# A minibinder for a lipocalin-like protein

Our target is the lipocalin-like protein from Prolixibacter.

Target sequence: MTGRTILLGLLLFIAAQPGCKKNDDLPPEKQILGVWVSTSTEDILDFTDEDTFYKSNKNIHEPYRYQLEKDSIEIQYVGESFIAVPPTKHKYTISGSRLTIDFASKHCFGFPTELLTFVKR

Starting binder: NEEEEKIERAWEKAVEEAMRQVEGRSEEERKEAEEKLKKLREYAKKQGSARYAESIIAFFLASLQ

Nothing here is measured; every structure and every effect on binding is a prediction.

## Helix 2 and the start of helix 3

We begin with glutamine in place of the binder's Lys46. The thing to know about this mutation is that it leaves predicted binding about where it was. Both residues hydrogen-bond from helix 2 to the target's Asn59 through their backbone, which may be why the swap matters so little. We carry forward only improvements, so the starting design remains our baseline.

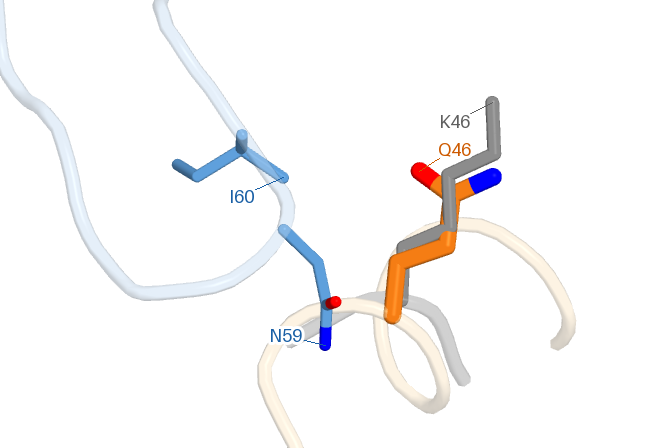
Glutamine (orange) in place of Lys46 (gray), with the target's Asn59 and Ile60 in blue. Here and below, any dashes link polar atoms that lie close in one sampled model; some don't hold up in repeat predictions, and the text doesn't count them.

Now take serine in place of Lys39, with tyrosine in place of Arg51. Per the model, binding moves sharply downward. In the baseline, Lys39 rests on the target's Phe82, while Arg51, on helix 3, hydrogen-bonds to the target's Ser40 backbone, touches Pro112 and forms a salt bridge with Glu114. The new design cannot be placed reliably on the target, and we cannot divide the blame between its mutations.

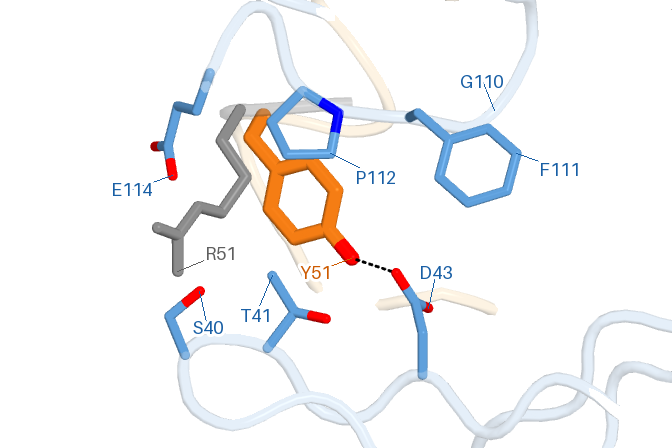
Tyrosine in place of Arg51, with target residues including Ser40, Pro112 and Glu114.

With tyrosine in place of Trp11, predicted affinity probably rises above the baseline. Neither ring, over on helix 1, keeps steady contact with the target. Yet the binder's Tyr43 gains a hydrogen bond to the target's Glu62 and contact with its Tyr77 and Phe82, while the binder's Lys36 and Leu40 lose some packing. Perhaps the smaller ring lets the helices settle differently. This design becomes our baseline.

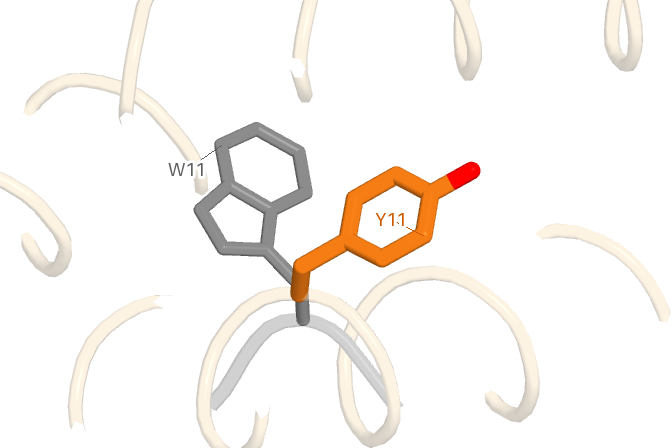
Tyrosine in place of Trp11, with no target residue near enough to draw.

Next comes leucine in place of Tyr52. What you should know is that it greatly weakens the modelled interaction. Tyr52 hydrogen-bonds to the target's Asp43 and lies against its Phe111 and Pro112. Leucine has neither hydroxyl nor ring, which could explain why no dependable binding arrangement emerges.

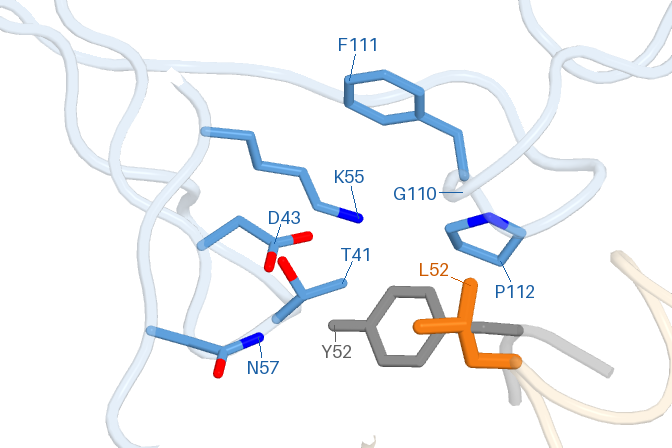
Leucine in place of Tyr52, with target residues including Asp43, Phe111 and Pro112.

What about phenylalanine in place of Gln47? By the model's account, binding drops below the baseline. Glutamine touches the target's Ile60, and the ring reaches further, to its Tyr77, Phe109 and Gly110. But the binder's Tyr43 lets go of the target's Glu62 and bonds to the Glu80 backbone instead. The extra packing may not repay the cost of disturbing a neighbor.

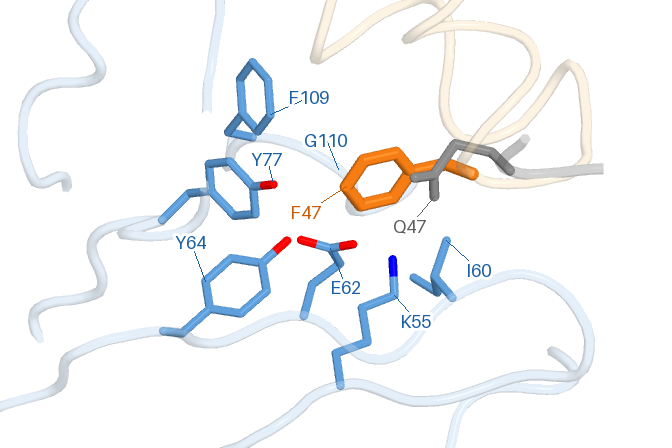
Phenylalanine in place of Gln47, with target residues including Ile60, Glu62, Tyr77 and Phe109.

Here we have valine in place of Arg51 and tryptophan in place of Tyr52. This design's computed affinity probably sinks far below the baseline. Valine touches the target's Phe111 and Pro112 but cannot make arginine's polar bonds. Tryptophan lies away from the target's Asp43, against a patch that includes Ile60, Glu62 and Tyr77, and the binder's Tyr43 loses its hold there. Either mutation, or both, could be responsible.

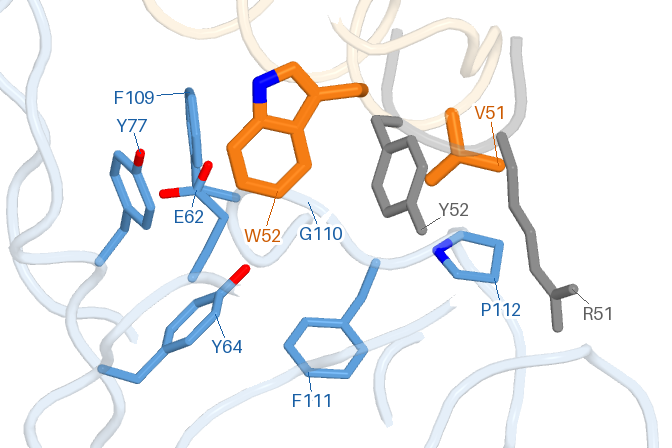
Valine in place of Arg51 and tryptophan in place of Tyr52, with the old binder laid onto the new pose near the target's Glu62, Tyr77, Phe111 and Pro112.

## Around the target's Phe82 and His107 loops

Consider methionine in place of Lys36. The point here is that it weakens the predicted interaction. Lysine only grazes the target's Phe82 and Ile83, whereas methionine settles against Ile83. Elsewhere, the binder's Arg51 loses contact with the target's Thr41. These small changes don't clearly explain the result.

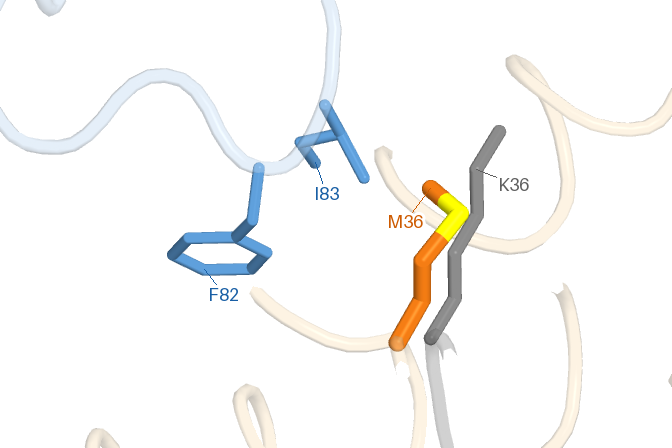
Methionine in place of Lys36, with the target's Phe82 and Ile83.

Now we put histidine in place of both Ala58 and Phe59. According to the model, binding moves upward. His58 touches the target's His107, as alanine did. His59 gives up phenylalanine's contacts with the target's Pro86, Thr88 and Cys108, keeps Val85, His107 and Phe109, and adds a hydrogen bond to the His107 backbone. A ring that can also hydrogen-bond may suit this loop, though this design alone cannot separate the mutations. Both enter the baseline.

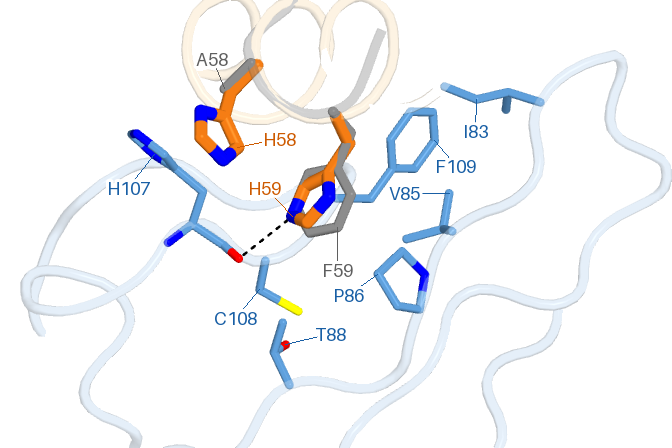
Histidines in place of Ala58 and Phe59, with target residues including Val85, His107 and Phe109.

With phenylalanine in place of Lys36, expected affinity probably falls far below the baseline. Lysine now touches the target's Phe82, and so does its replacement. Meanwhile, the binder's Arg51 loses the target's Thr41 and Pro112, and the binder's His59 loses the target's Val85. Both hydrophobic replacements here thus loosen distant contacts, which suggests an indirect cost.

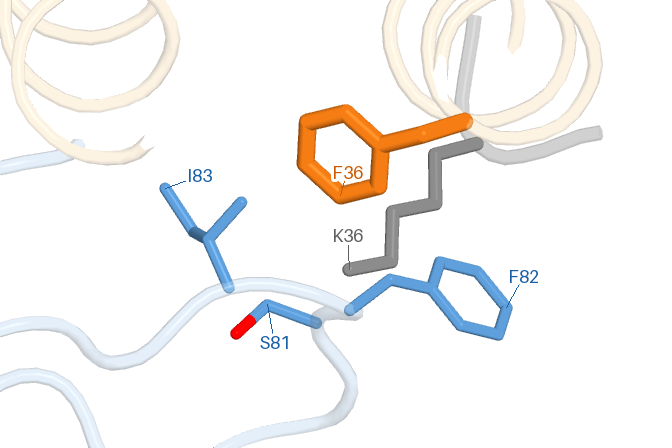
Phenylalanine in place of Lys36, with the target's Ser81, Phe82 and Ile83.

Then there is asparagine in place of His58. The thing to know is that it severely weakens the computed interaction. Histidine leans on the target's His107; with asparagine, we get no trustworthy complex to inspect. Asparagine tends to be a poor helix former, so it may unsettle helix 3, but that is an inference.

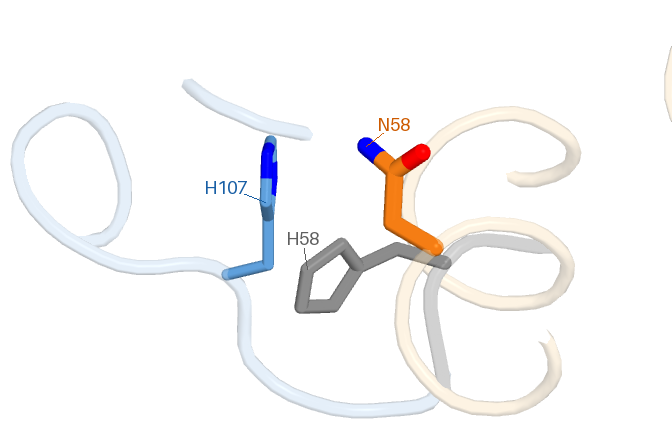
Asparagine in place of His58, with the target's His107.

Our next design has arginine in place of Lys46 and leucine in place of Phe60. Per the model, binding goes down. Arginine keeps lysine's contact with the target's Ile60 and adds a salt bridge to its Glu80. Leucine, however, only brushes the target's Ile83, where phenylalanine sat against both Phe82 and Ile83. The lost packing may outweigh the new charge pair, though the mutations come together.

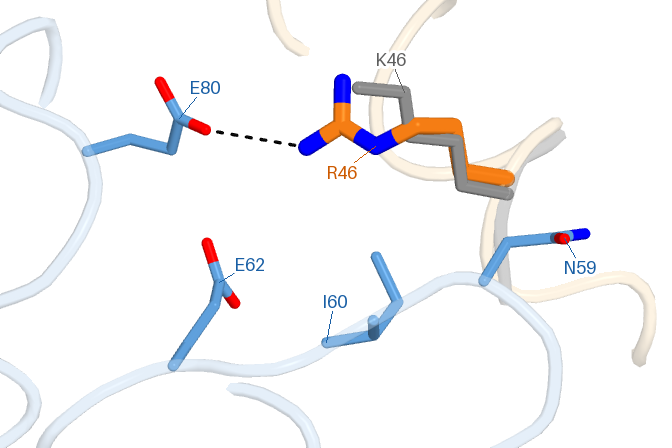
Arginine in place of Lys46, with the target's Asn59, Ile60, Glu62 and Glu80.

## Along helix 3 and across to Tyr43

Take asparagine in place of Tyr43, with methionine in place of Arg51. Modelled affinity probably drops far beneath the baseline. Asparagine retains contact with the target's Phe82 but loses Glu62 and Phe109. Methionine lies along the target's Gly110, Phe111 and Pro112 without arginine's polar bonds. The whole binder shifts, and its Tyr52 leaves the target's Asp43, so the original pair may help hold it in register.

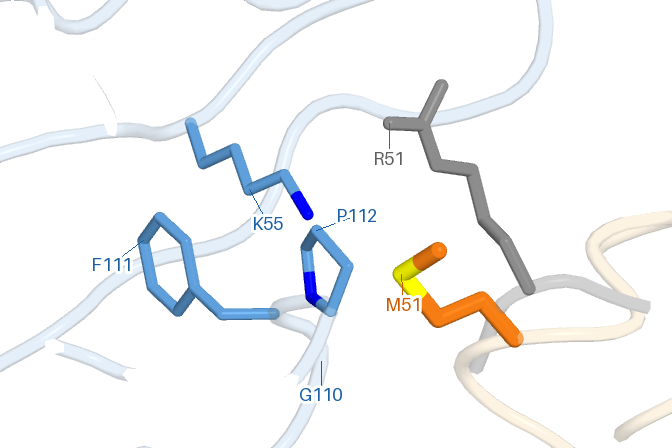
Methionine in place of Arg51, with the old binder laid onto the new pose near the target's Lys55, Gly110, Phe111 and Pro112.

Now for histidine in place of Arg51, on its own. The message is that it greatly weakens predicted binding. No convincing placement is found for this binder. Histidine is shorter and mostly uncharged, so it probably cannot match arginine's reach to the target's Ser40 backbone and Glu114. This time we can assign the loss to position 51.

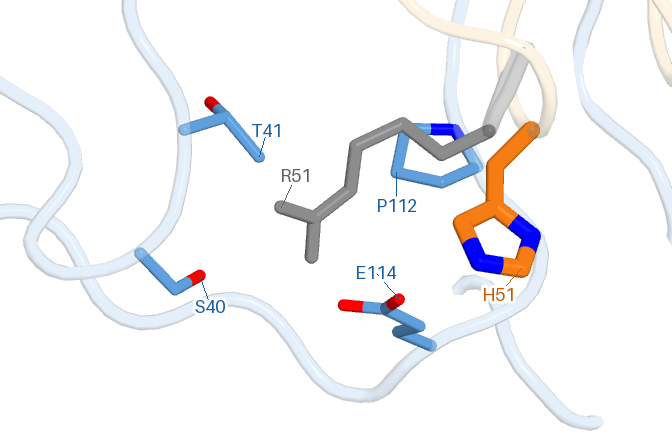
Histidine in place of Arg51, with the target's Ser40, Thr41, Pro112 and Glu114.

With isoleucine in place of Phe60, the model has binding moving steeply downward. The ring's packing against the target's Phe82 and Ile83 dwindles to a glancing touch on Ile83, and the binder's His59 loses its hydrogen bond to the target's His107 backbone. Leucine left a similar gap, so this patch seems to need the reach and flat face of an aromatic ring.

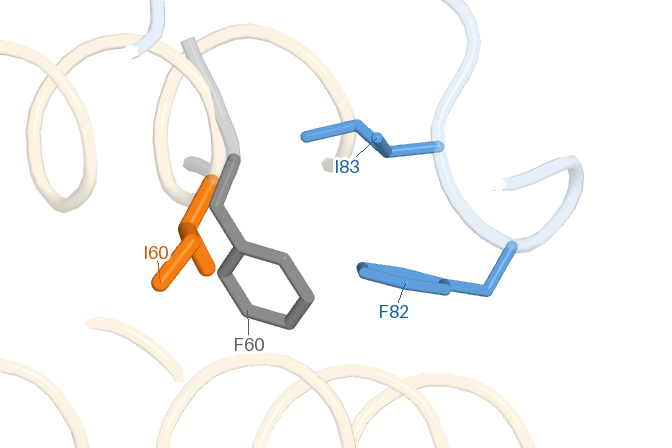
Isoleucine in place of Phe60, with the target's Phe82 and Ile83.

How about glutamate in place of Tyr52? This design's predicted affinity probably lands far below the baseline. Glutamate forms a salt bridge with the target's Lys55, but it also brings negative charge close to the target's Asp43, tyrosine's former hydrogen-bond partner. The binder's Arg51 loses its bond to the target's Ser40 backbone as well. Repulsion plausibly adds to the cost of losing tyrosine.

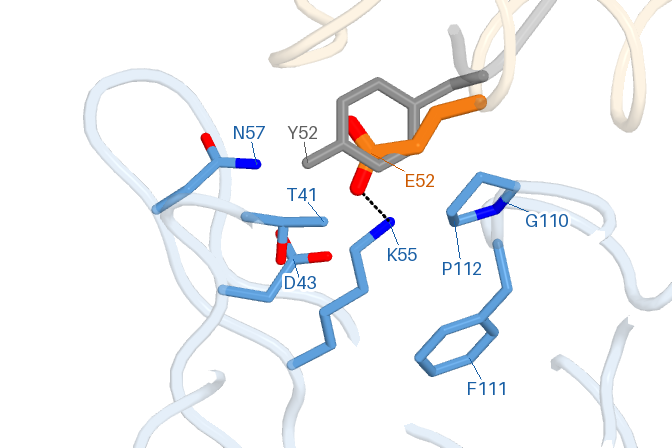
Glutamate in place of Tyr52, with target residues including Asp43, Lys55 and Phe111.

## The margins of the interface

We turn to leucine in place of Ala44. The thing to know about it is that it strengthens the modelled interaction. Neither residue steadily touches the target. Next door, the binder's Tyr43 gains a hydrogen bond to the target's Tyr77, while the binder's Lys36, Leu40 and Arg51 shed some packing. The larger side chain may adjust how helix 2 sits. Leu44 joins the baseline.

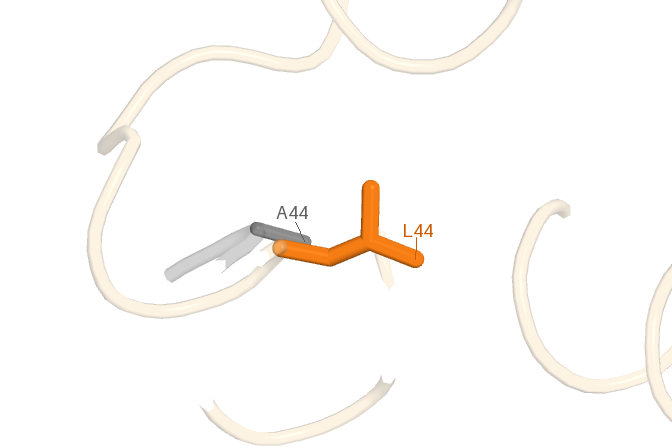
Leucine in place of Ala44, with no target residue near enough to draw.

Alanine in place of His58 restores the starting residue. Per the model, binding moves neither up nor down to speak of. Alanine still touches the target's His107, and the binder's Ser63 picks up the target's Ile83. This suggests that His59 drove the earlier paired gain, and that asparagine's trouble at 58 was something other than a missing ring. The baseline keeps His58.

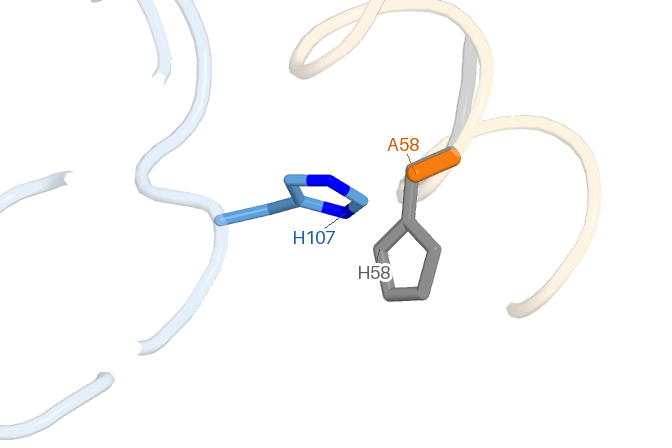
Alanine in place of His58, with the target's His107.

With lysine in place of Leu40, computed affinity probably sinks far under the baseline. Leucine only skims the target's Phe82, whereas lysine hydrogen-bonds to its Ser81 backbone and touches Ile83 and Phe109. But the binder's Tyr43 loses its bond to the target's Tyr77 and its packing against Glu80 and Phe82. Again, new contacts seem to come at that tyrosine's expense.

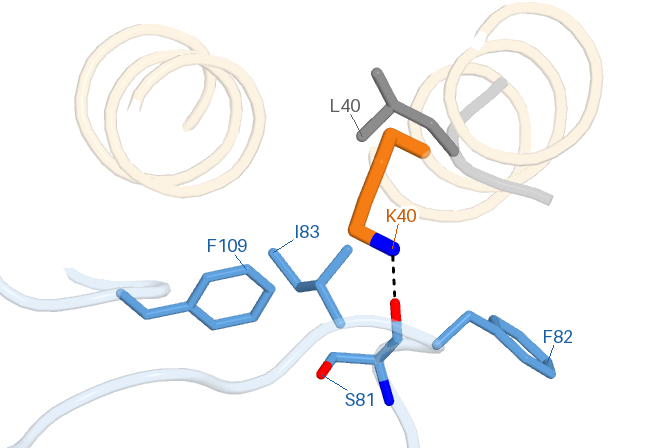
Lysine in place of Leu40, with the target's Ser81, Phe82, Ile83 and Phe109.

Now consider aspartate in place of Glu54. What matters is that it leaves the predicted interaction essentially alone. Glutamate touches the target's His107 and hydrogen-bonds to its Thr113, while the shorter aspartate hardly reaches either. Those contacts apparently contribute little, and the baseline keeps Glu54.

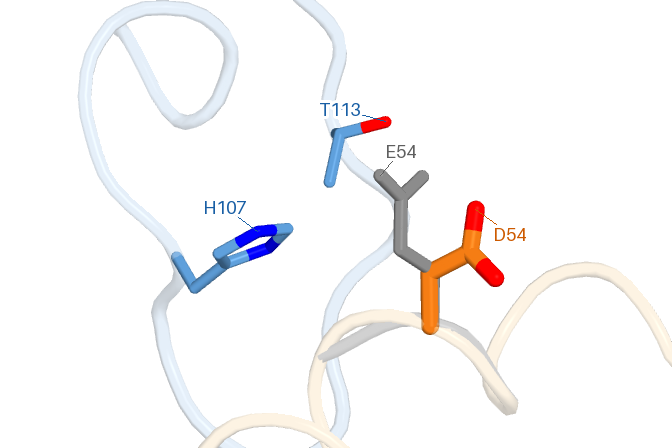
Aspartate in place of Glu54, with the target's His107 and Thr113.

## What this target wants

Our best design has tyrosine in place of Trp11, leucine in place of Ala44, and histidines in place of Ala58 and Phe59. It is predicted to bind far better than the start, with a confidently modelled interface.

Final binder: NEEEEKIERAYEKAVEEAMRQVEGRSEEERKEAEEKLKKLREYLKKQGSARYAESIIHHFLASLQ

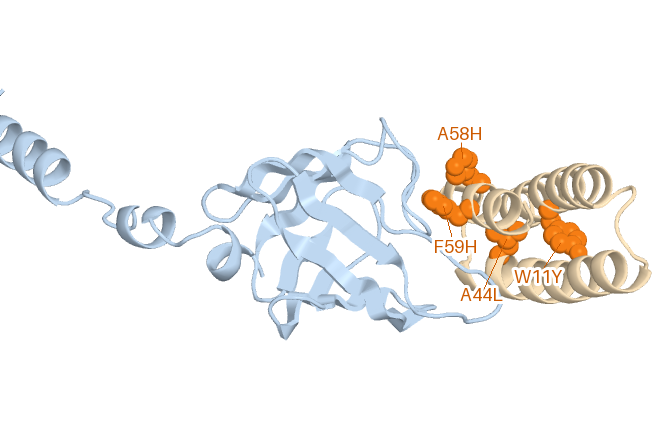
The whole final complex, with the target pale blue, the binder pale orange and the side chains that differ from the start as orange spheres.

On the binder's helix 3, the predictions favor arginine at 51 to reach the target's Ser40 backbone, and tyrosine at 52 to bond with its Asp43. They favor phenylalanine at 60 against the target's Phe82 and Ile83, and probably histidine at 59 for its His107 backbone. The binder's Ser55 and Ile56 also engage that same His107 loop, though neither is tested. On helix 2, the predictions favor keeping Tyr43 positioned to bond with the target's Glu62 and Tyr77, apparently helped indirectly by the binder's Tyr11 and Leu44.

They tolerate glutamine at binder position 46, aspartate at 54 and alanine at 58. They argue against hydrophobic replacements at 36, lysine at 40, phenylalanine at 47, histidine at 51, leucine or negative charge at 52, asparagine at 58 and aliphatic side chains at 60. So when a mutation offers you a new contact, check what it costs the contacts you already have.